Mutating a nanobody against a bacterial CsbD-like domain-containing protein

Target, a CsbD-like domain-containing protein: MDWNRVEGNWKQIKGKVKEQWGKLTDDDLDVIAGKRDQLEGKIQERYGLEKDRAKRDVDDWYGRQQWLD

Starting nanobody binder, numbered sequentially along the chain: QVQLVESGGGLVQAGGSLRLSCAASGRTDGPLSMGWYRQAPGKQRELVAAIDPVGDTKYGDFVKGRFTISRGNAKNTVYLQMNSLSVEDTAVYYCAASDHIVPLKGEVRPSDFDYWGQGTQVTVSS

Predicted complex (target, then binder):
Amino acid sequence: MDWNRVEGNWKQIKGKVKEQWGKLTDDDLDVIAGKRDQLEGKIQERYGLEKDRAKRDVDDWYGRQQWLD
Amino acid sequence: QVQLVESGGGLVQAGGSLRLSCAASGRTDGPLSMGWYRQAPGKQRELVAAIDPVGDTKYGDFVKGRFTISRGNAKNTVYLQMNSLSVEDTAVYYCAASDHIVPLKGEVRPSDFDYWGQGTQVTVSS
């Protein structure tokens, strides 16, 4: 699946992102602006996770998003 | 694969306490989302407690402050301290873990967890 769909629909998706990663703030969501590397970085920052773990968590979330099919 | 091993179950008198532990082994790159479920005969499996990688917790409504989930010094060992036990707490207690962060603000369902232990019996006598 293509991350460009997340980026292009960020206003509609950011609520789901905040539900999944409740430590992200509204300001974090504005910085992320649908960019995958920014999302991973904010997850690392807020959850104290390694980069590879944050990437895997995003991959798992992305794979569960049925609207992207 | 992650393997989960529970211990600490057994027979205890009503009003007593038990501490369950669960150790996760296998491939892991930091703290997992983990939790405890229980199942009494003829009933559905229900959430007892969950803990996320940063230490936030959630409890089933029936716990009412009697149980505490905590994470040990080993990143993927969790404990369930069970106080003020009653006969209604008699069940098989299962440890669960997930490869992803399980959000705690919603319902925490069994389907949120990828790995399960074999369970440990807790029996509370009156």
């Amino acid at each position: 699946m293509d991350w460009n769909r997340v980026e292009g629909n960020w206003k509609q998706i950011k609520g789901k992102v905040k539900e999944q990663w409740g430590k992200l703030t509204d300001d974090d969501l504005d910085v992320i602006a649908g960019k995958r590397d920014q999302l991973e970085g904010k997850i690392q920052e807020r959850y104290g996770l390694e980069k590879d773990r944050a990437k895997r968590d995003v991959d798992d979330w992305y794979g569960r998003q049925q609207w992207l099919d | 694969q992650v393997q989960l091993v529970e211990s600490g179950g057994g027979l205890v008198q009503a009003g007593g306490s038990l501490r369950l532990s669960c150790a996760a082994s296998g491939r892991t790159d930091g703290p997992l989302s983990m939790g405890w479920y229980r199942q009494a005969p003829g009933k559905q499996r229900e959430l007892v407690a969950a803990i996320d990688p940063v230490g936030d917790t959630k409890y089933g409504d029936f716990v009412k402050g009697r149980f505490t989930i905590s994470r040990g010094n080993a990143k993927n060992t969790v404990y369930l301290q069970m106080n003020s036990l009653s006969v209604e707490d008699t069940a098989v207690y299962y440890c669960a873990a997930s490869d992803h962060i399980v959000p705690l603000k919603g319902e925490v369902r069994p389907s949120d967890f990828d790995y399960w232990g074999q369970g440990t019996q807790v029996t509370v006598s009156s």

All structures and binding effects here come from computation rather than measurement.

1. Problem: What does mutating histidine 100 to tyrosine and isoleucine 101 to valine, in CDR3, do to the binder's affinity? Solution: It lowers predicted affinity, so the starting design remains the parent. The parent's Ile101 rests against target Tyr47 and shares a backbone hydrogen bond with target Gln20, while its His100 only grazes the surface. The mutant cannot be placed reliably on the target. The shorter valine may fill its site less well, but neither mutation is tested alone.

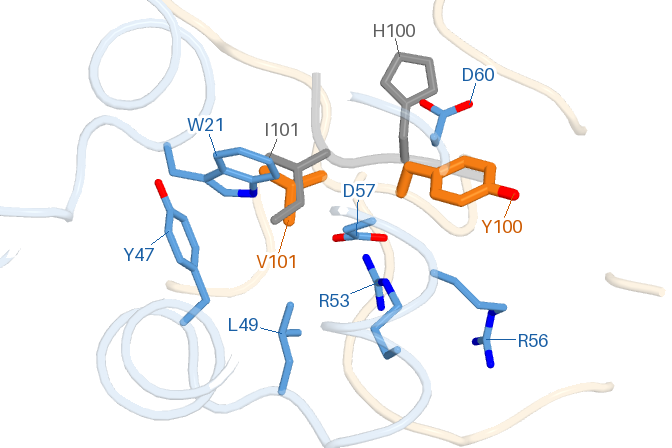
Histidine 100 to tyrosine and isoleucine 101 to valine, with old side chains gray, new ones orange, and target residues, including Tyr47 and Asp57, blue. Dashes in these pictures mark polar contacts in a single prediction; the text counts only contacts that most of the models share.

2. Problem: Is the interaction likely to be reinforced by aspartate 56 to tyrosine in CDR2 and proline 103 to alanine in CDR3? Solution: No, it is predicted to be undermined, and the parent stays. Binder Asp56 forms a salt bridge with target Lys23, and binder Pro103 lies against target Gln20. The mutations remove that charge and that rigid ring, but the new contacts are too uncertain to show which matters.

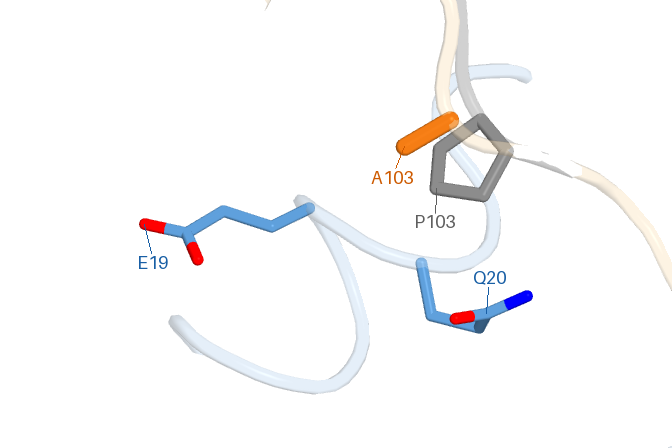
Proline 103 to alanine, overlaid on the parent's pose beside target Glu19 and Gln20.

3. Problem: Keep, cut or indifferent: valine 54 to alanine and aspartate 56 to serine in CDR2, with aspartate 99 to arginine in CDR3? Solution: Keep; predicted binding improves, and this mutant becomes the parent. Binder Ala54 retains valine's contacts with target Lys23 and Tyr47, Ser56 gives up the salt bridge, and binder Pro53 gains contact with target Leu49. Arg99, like the aspartate before it, only brushes target Arg53 and Asp57. Smaller side chains may let CDR2 settle better, though no single mutation can take the credit.

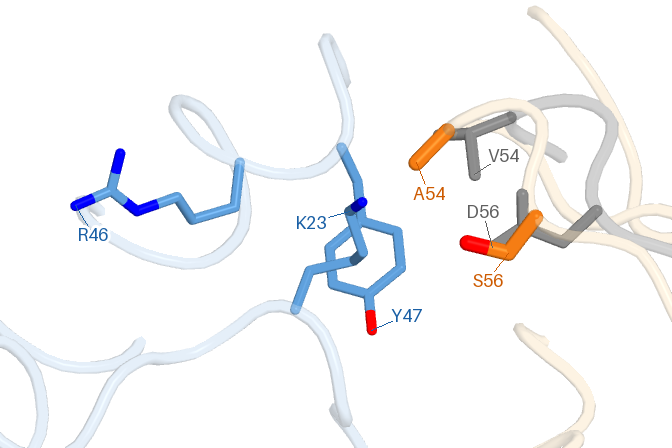
Valine 54 to alanine and aspartate 56 to serine, with target Lys23, Arg46 and Tyr47.

4. Problem: What do histidine 100 to tyrosine, isoleucine 101 to valine and lysine 105 to arginine, all in CDR3, do to affinity? Solution: They lower it sharply in the prediction, and are dropped. In the parent, Lys105 has no lasting partner, whereas Ile101 holds target Gln20 and Tyr47. No dependable binding arrangement emerges. The repeat of mutant 1's loss casts suspicion on the shared pair at 100 and 101.

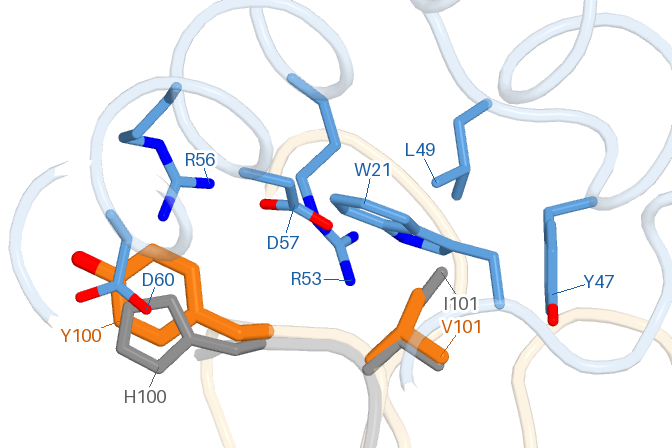
Histidine 100 to tyrosine and isoleucine 101 to valine, near target Trp21, Tyr47 and Asp57.

5. Problem: Are arginine 99 to glycine and proline 103 to glycine, in CDR3, likely to reinforce the interaction? Solution: No, they are expected to undermine it, so the parent stands. Binder Gly99 and Ile101 gain backbone hydrogen bonds with target Arg53 and Asp57 respectively, and binder Lys105 reaches target Gly22. However, Gly103 only skims target Gln20, and binder Pro53 loses its packing against target Leu49. These mixed contacts do not settle the cause; two glycines may make the loop costlier to order.

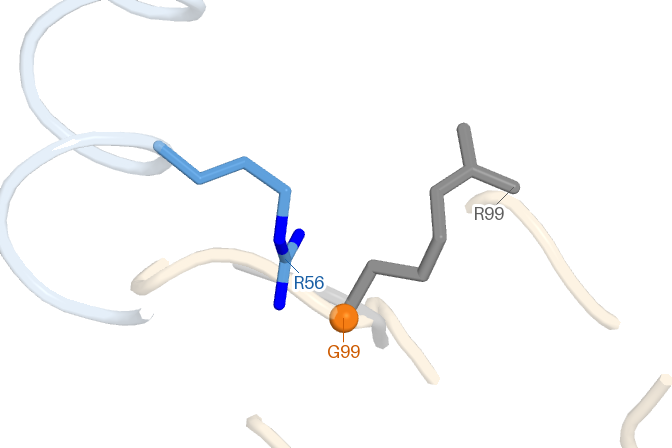
Arginine 99 to glycine, with target Arg56.

6. Problem: What is the call on aspartate 29 to glutamate in CDR1, with histidine 100 to arginine and proline 103 to histidine in CDR3? Solution: Cut; computed binding worsens greatly. The parent's Asp29 has a backbone hydrogen bond with target Arg53 and a salt bridge with target Arg56. The mutant's placement is uncertain, but glutamate's extra length could disturb that geometry, and Arg100 could be repelled by the same arginines. The proline against target Gln20 is also gone.

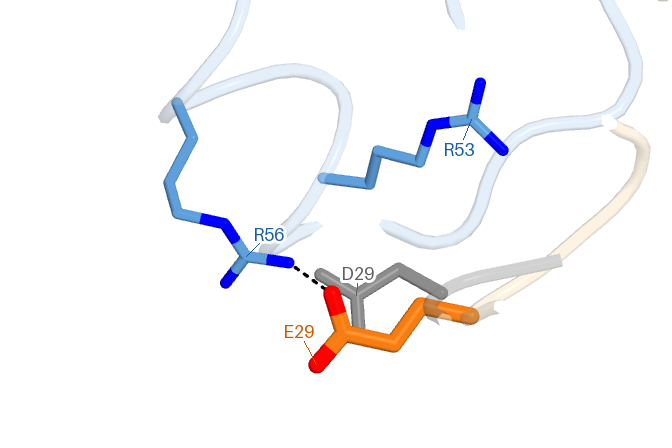
Aspartate 29 to glutamate, with target Arg53 and Arg56.

7. Problem: What do glycine 30 to aspartate in CDR1 and histidine 100 to tyrosine in CDR3 do to affinity? Solution: They raise predicted affinity, giving a new parent. Where glycine hardly met the target, Asp30 lies against target Arg53 and forms a salt bridge with Arg56, while binder Asp29 loses its bridge and hydrogen bond. Tyr100 replaces histidine's glancing contacts with packing across target Arg56, Asp57 and Asp60, a charged helical surface suited to a broad ring with a polar tip. Binder Arg99 and Ile101 add backbone hydrogen bonds with target Arg53 and Asp57 respectively. This suggests that valine was the liability in mutants 1 and 4, although those also lack Asp30.

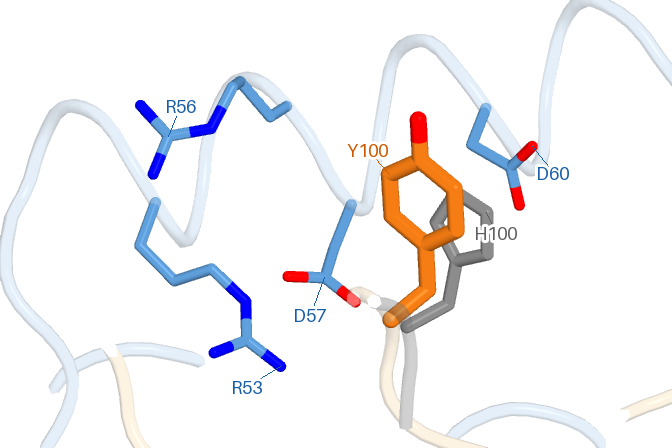
Histidine 100 to tyrosine, with target Arg53, Arg56, Asp57 and Asp60.

8. Problem: Is the interaction likely to be reinforced by changing the binder's aspartate 30 to asparagine and arginine 99 to glutamine? Solution: No, it is predicted to be badly undermined, and both are discarded. The new contacts are unresolved, but neutral asparagine cannot keep the salt bridge with target Arg56. Glutamine could in principle preserve Arg99's backbone bond with target Arg53, so the lost bridge is the simpler, unproven explanation.

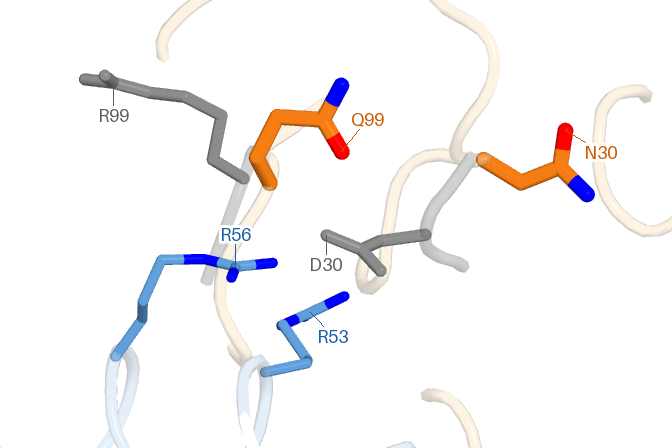
Aspartate 30 to asparagine and arginine 99 to glutamine, overlaid on the parent's pose by target Arg53 and Arg56.

9. Problem: Keep, cut or indifferent: arginine 99 to alanine and isoleucine 101 to arginine in CDR3? Solution: Cut; modelled binding is far worse. The parent's Ile101 nestles among target Trp21, Tyr47, Leu49 and Asp57, and its Arg99 bonds with target Arg53. The mutant finds no convincing fit. Burying a long, charged side chain in isoleucine's largely hydrophobic site is probably costly, though Ala99 may contribute.

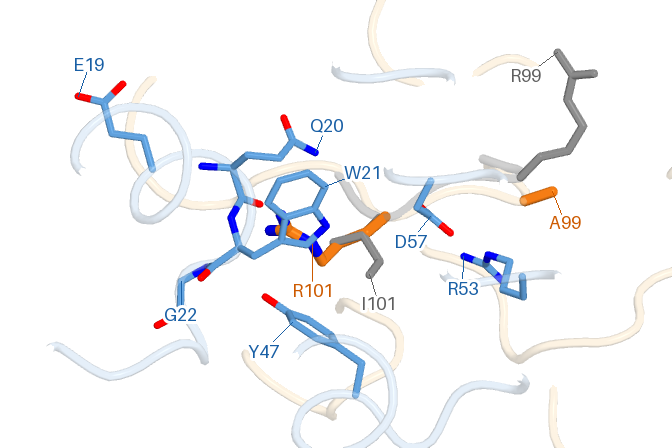
Arginine 99 to alanine and isoleucine 101 to arginine, overlaid on the parent's pose near target Trp21, Tyr47 and Arg53.

10. Problem: What happens to affinity with proline 31 to phenylalanine in CDR1, aspartate 52 to valine in CDR2 and tyrosine 100 to tryptophan in CDR3? Solution: Predicted affinity falls steeply, and the parent stays. Binder Pro31 sits against target Leu49 and shares a backbone hydrogen bond with target Arg53, while binder Asp52 lightly meets target Tyr47. Larger rings at 31 and 100 may crowd the interface, but there is no trustworthy mutant complex to confirm it.

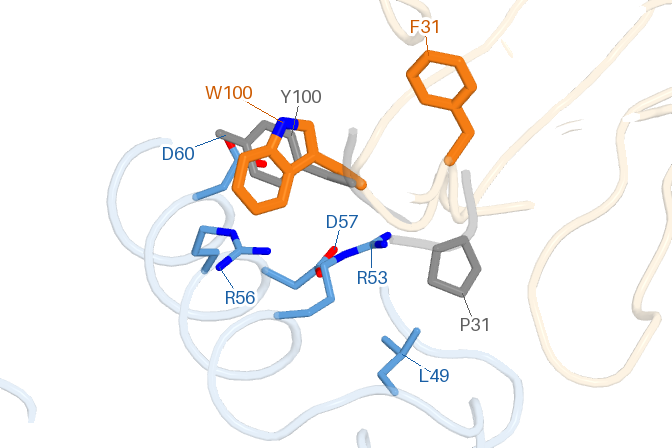
Proline 31 to phenylalanine and tyrosine 100 to tryptophan, overlaid on the parent's pose near target Leu49, Arg53 and Asp57.

11. Problem: Are the binder mutations aspartate 52 to lysine, proline 53 to leucine and tyrosine 100 to arginine likely to reinforce the interaction? Solution: No, a severe weakening is predicted, and none is kept. The two CDR2 residues make only slight contact in the parent, whereas Tyr100 covers target Arg56, Asp57 and Asp60. The new geometry is unclear. As in mutant 6, arginine may suit this patch poorly because target arginines flank the aspartates.

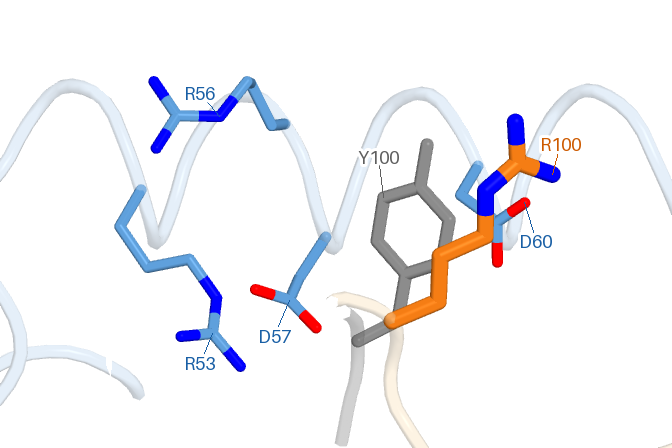
Tyrosine 100 to arginine, overlaid on the parent's pose by target Arg53, Arg56, Asp57 and Asp60.

12. Problem: What is the call on isoleucine 101 to tryptophan and proline 103 to histidine in CDR3? Solution: Cut; expected binding worsens greatly. Tryptophan is hydrophobic but may be too large for isoleucine's place beside target Trp21 and Leu49. Histidine also replaces the proline against target Gln20. With no reliable placement for the mutant, either could be responsible.

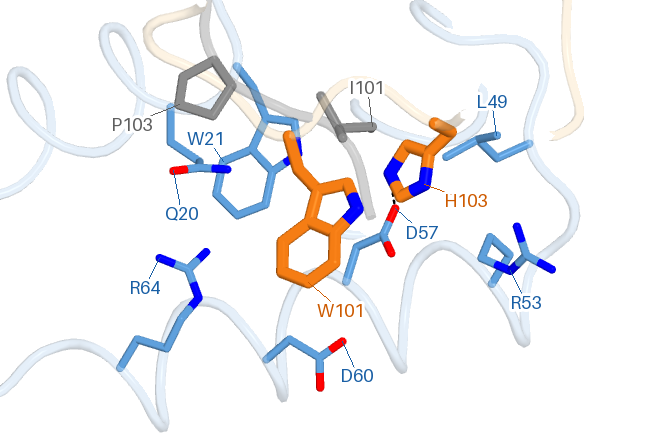
Isoleucine 101 to tryptophan and proline 103 to histidine, with target Gln20, Trp21 and Leu49.

13. Problem: What do arginine 99 to glycine and tyrosine 100 to histidine do to the binder's affinity? Solution: They lower computed affinity by a wide margin, so the parent stands. The mutant's contacts cannot be assigned, but histidine made only marginal contact in earlier parents, so tyrosine's packing against target Arg56, Asp57 and Asp60 is plausibly lost. Gly99 may also loosen the loop.

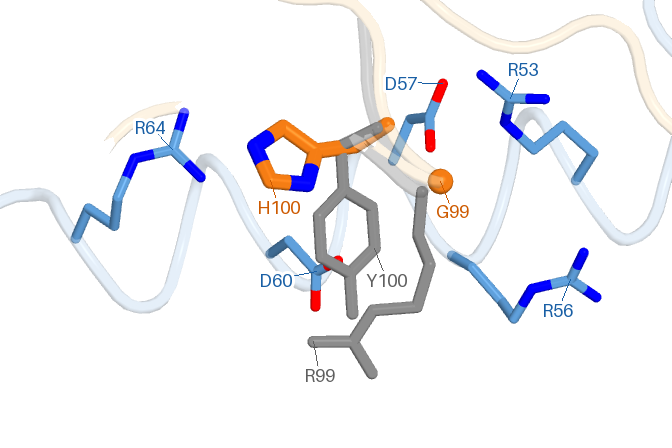
Arginine 99 to glycine and tyrosine 100 to histidine, with target Arg53, Arg56 and Asp60.

14. Problem: Is the interaction likely to be reinforced by aspartate 30 to tryptophan in CDR1 and proline 53 to phenylalanine in CDR2? Solution: No, it is predicted to suffer heavily, and both are dropped. Tryptophan cannot reproduce the salt bridge with target Arg56, and phenylalanine adds bulk where proline just reaches target Tyr47 and Leu49. Lost charge and crowding are reasonable guesses, since the binding mode is undetermined.

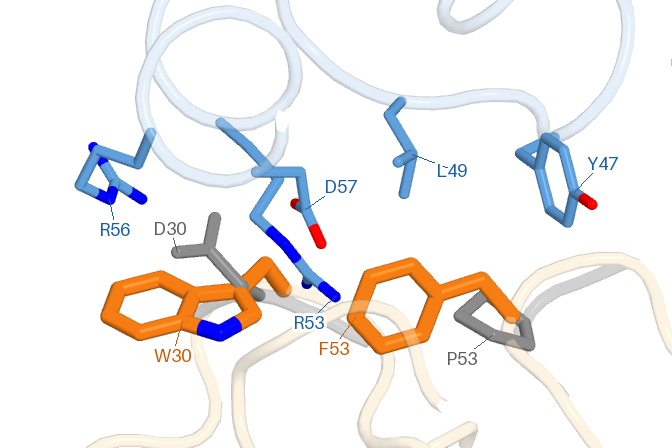
Aspartate 30 to tryptophan and proline 53 to phenylalanine, overlaid on the parent's pose near target Tyr47, Leu49 and Arg56.

15. Problem: Keep, cut or indifferent: tyrosine 100, isoleucine 101 and lysine 105, in CDR3, each to tryptophan? Solution: Cut; predicted binding is much poorer. The parent's Tyr100 and Ile101 already fit closely around target Asp57, while its Lys105 is unengaged. No well-defined complex results, perhaps because adjacent tryptophans overfill the space.

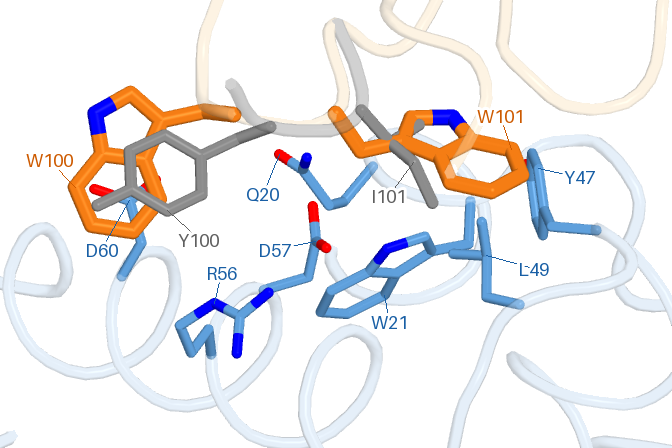
Tyrosine 100 and isoleucine 101 to tryptophan, overlaid on the parent's pose near target Trp21, Tyr47 and Asp57.

16. Problem: What do lysine 105 to arginine and aspartate 112 to tyrosine, in CDR3, do to affinity? Solution: They raise predicted affinity, and both are kept. Unlike the unengaged lysine, Arg105 lies along target Lys18 and Glu19, and this packing may outweigh the nearby positive charge of Lys18. Binder position 112 has no stable contact before or after. The contacts point to Arg105, but an indirect effect of Tyr112 cannot be excluded.

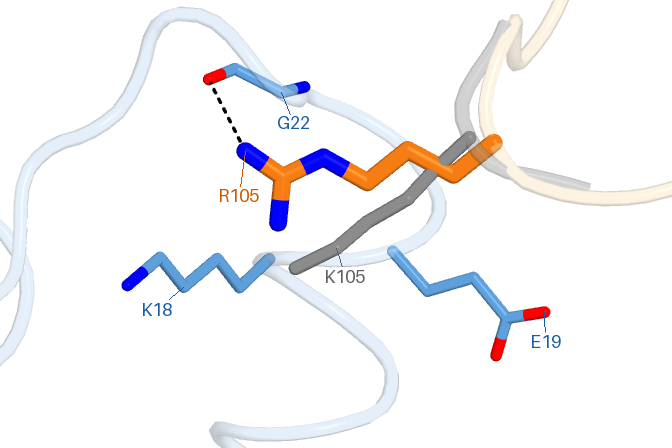
Lysine 105 to arginine, with target Lys18, Glu19 and Gly22.

Mutant 16 is the best design overall, and is predicted to bind far better than the start. It carries Asp30, Ala54, Ser56, Arg99, Tyr100, Arg105 and Tyr112.

Final sequence: QVQLVESGGGLVQAGGSLRLSCAASGRTDDPLSMGWYRQAPGKQRELVAAIDPAGSTKYGDFVKGRFTISRGNAKNTVYLQMNSLSVEDTAVYYCAASRYIVPLRGEVRPSYFDYWGQGTQVTVSS

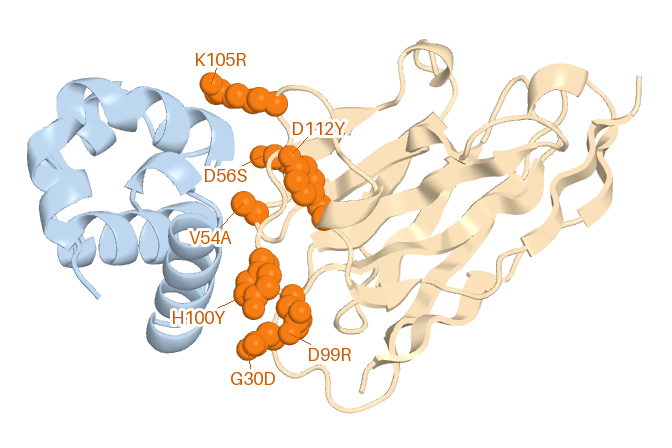
The final complex, with the target pale blue, the binder pale orange and side chains that differ from the start as orange spheres.

The predictions favor an interface centered on CDR3. Binder position 101 suits isoleucine, which fits among target Trp21, Tyr47 and Leu49, with backbone hydrogen bonds to Gln20 and Asp57. Position 100 suits tyrosine, spread over target Arg56, Asp57 and Asp60. Around them, binder Arg99 shares a backbone bond with target Arg53, a rigid Pro103 meets target Gln20, and a long Arg105 reaches target Lys18 and Glu19.

In CDR1, the predictions favor a negative charge at 30 facing target Arg56, and proline at 31 against target Leu49. In CDR2 they favor compact side chains, with binder Asp52 and Ala54 against target Tyr47; the salt bridge to target Lys23 appears dispensable.

They disfavor mutants that shrink, enlarge or charge position 101, replace Tyr100 or Pro103, neutralize Asp30, remove Arg99, or put bulky residues at binder positions 31 and 53. Because every mutant combines mutations, each single-position preference remains an inference.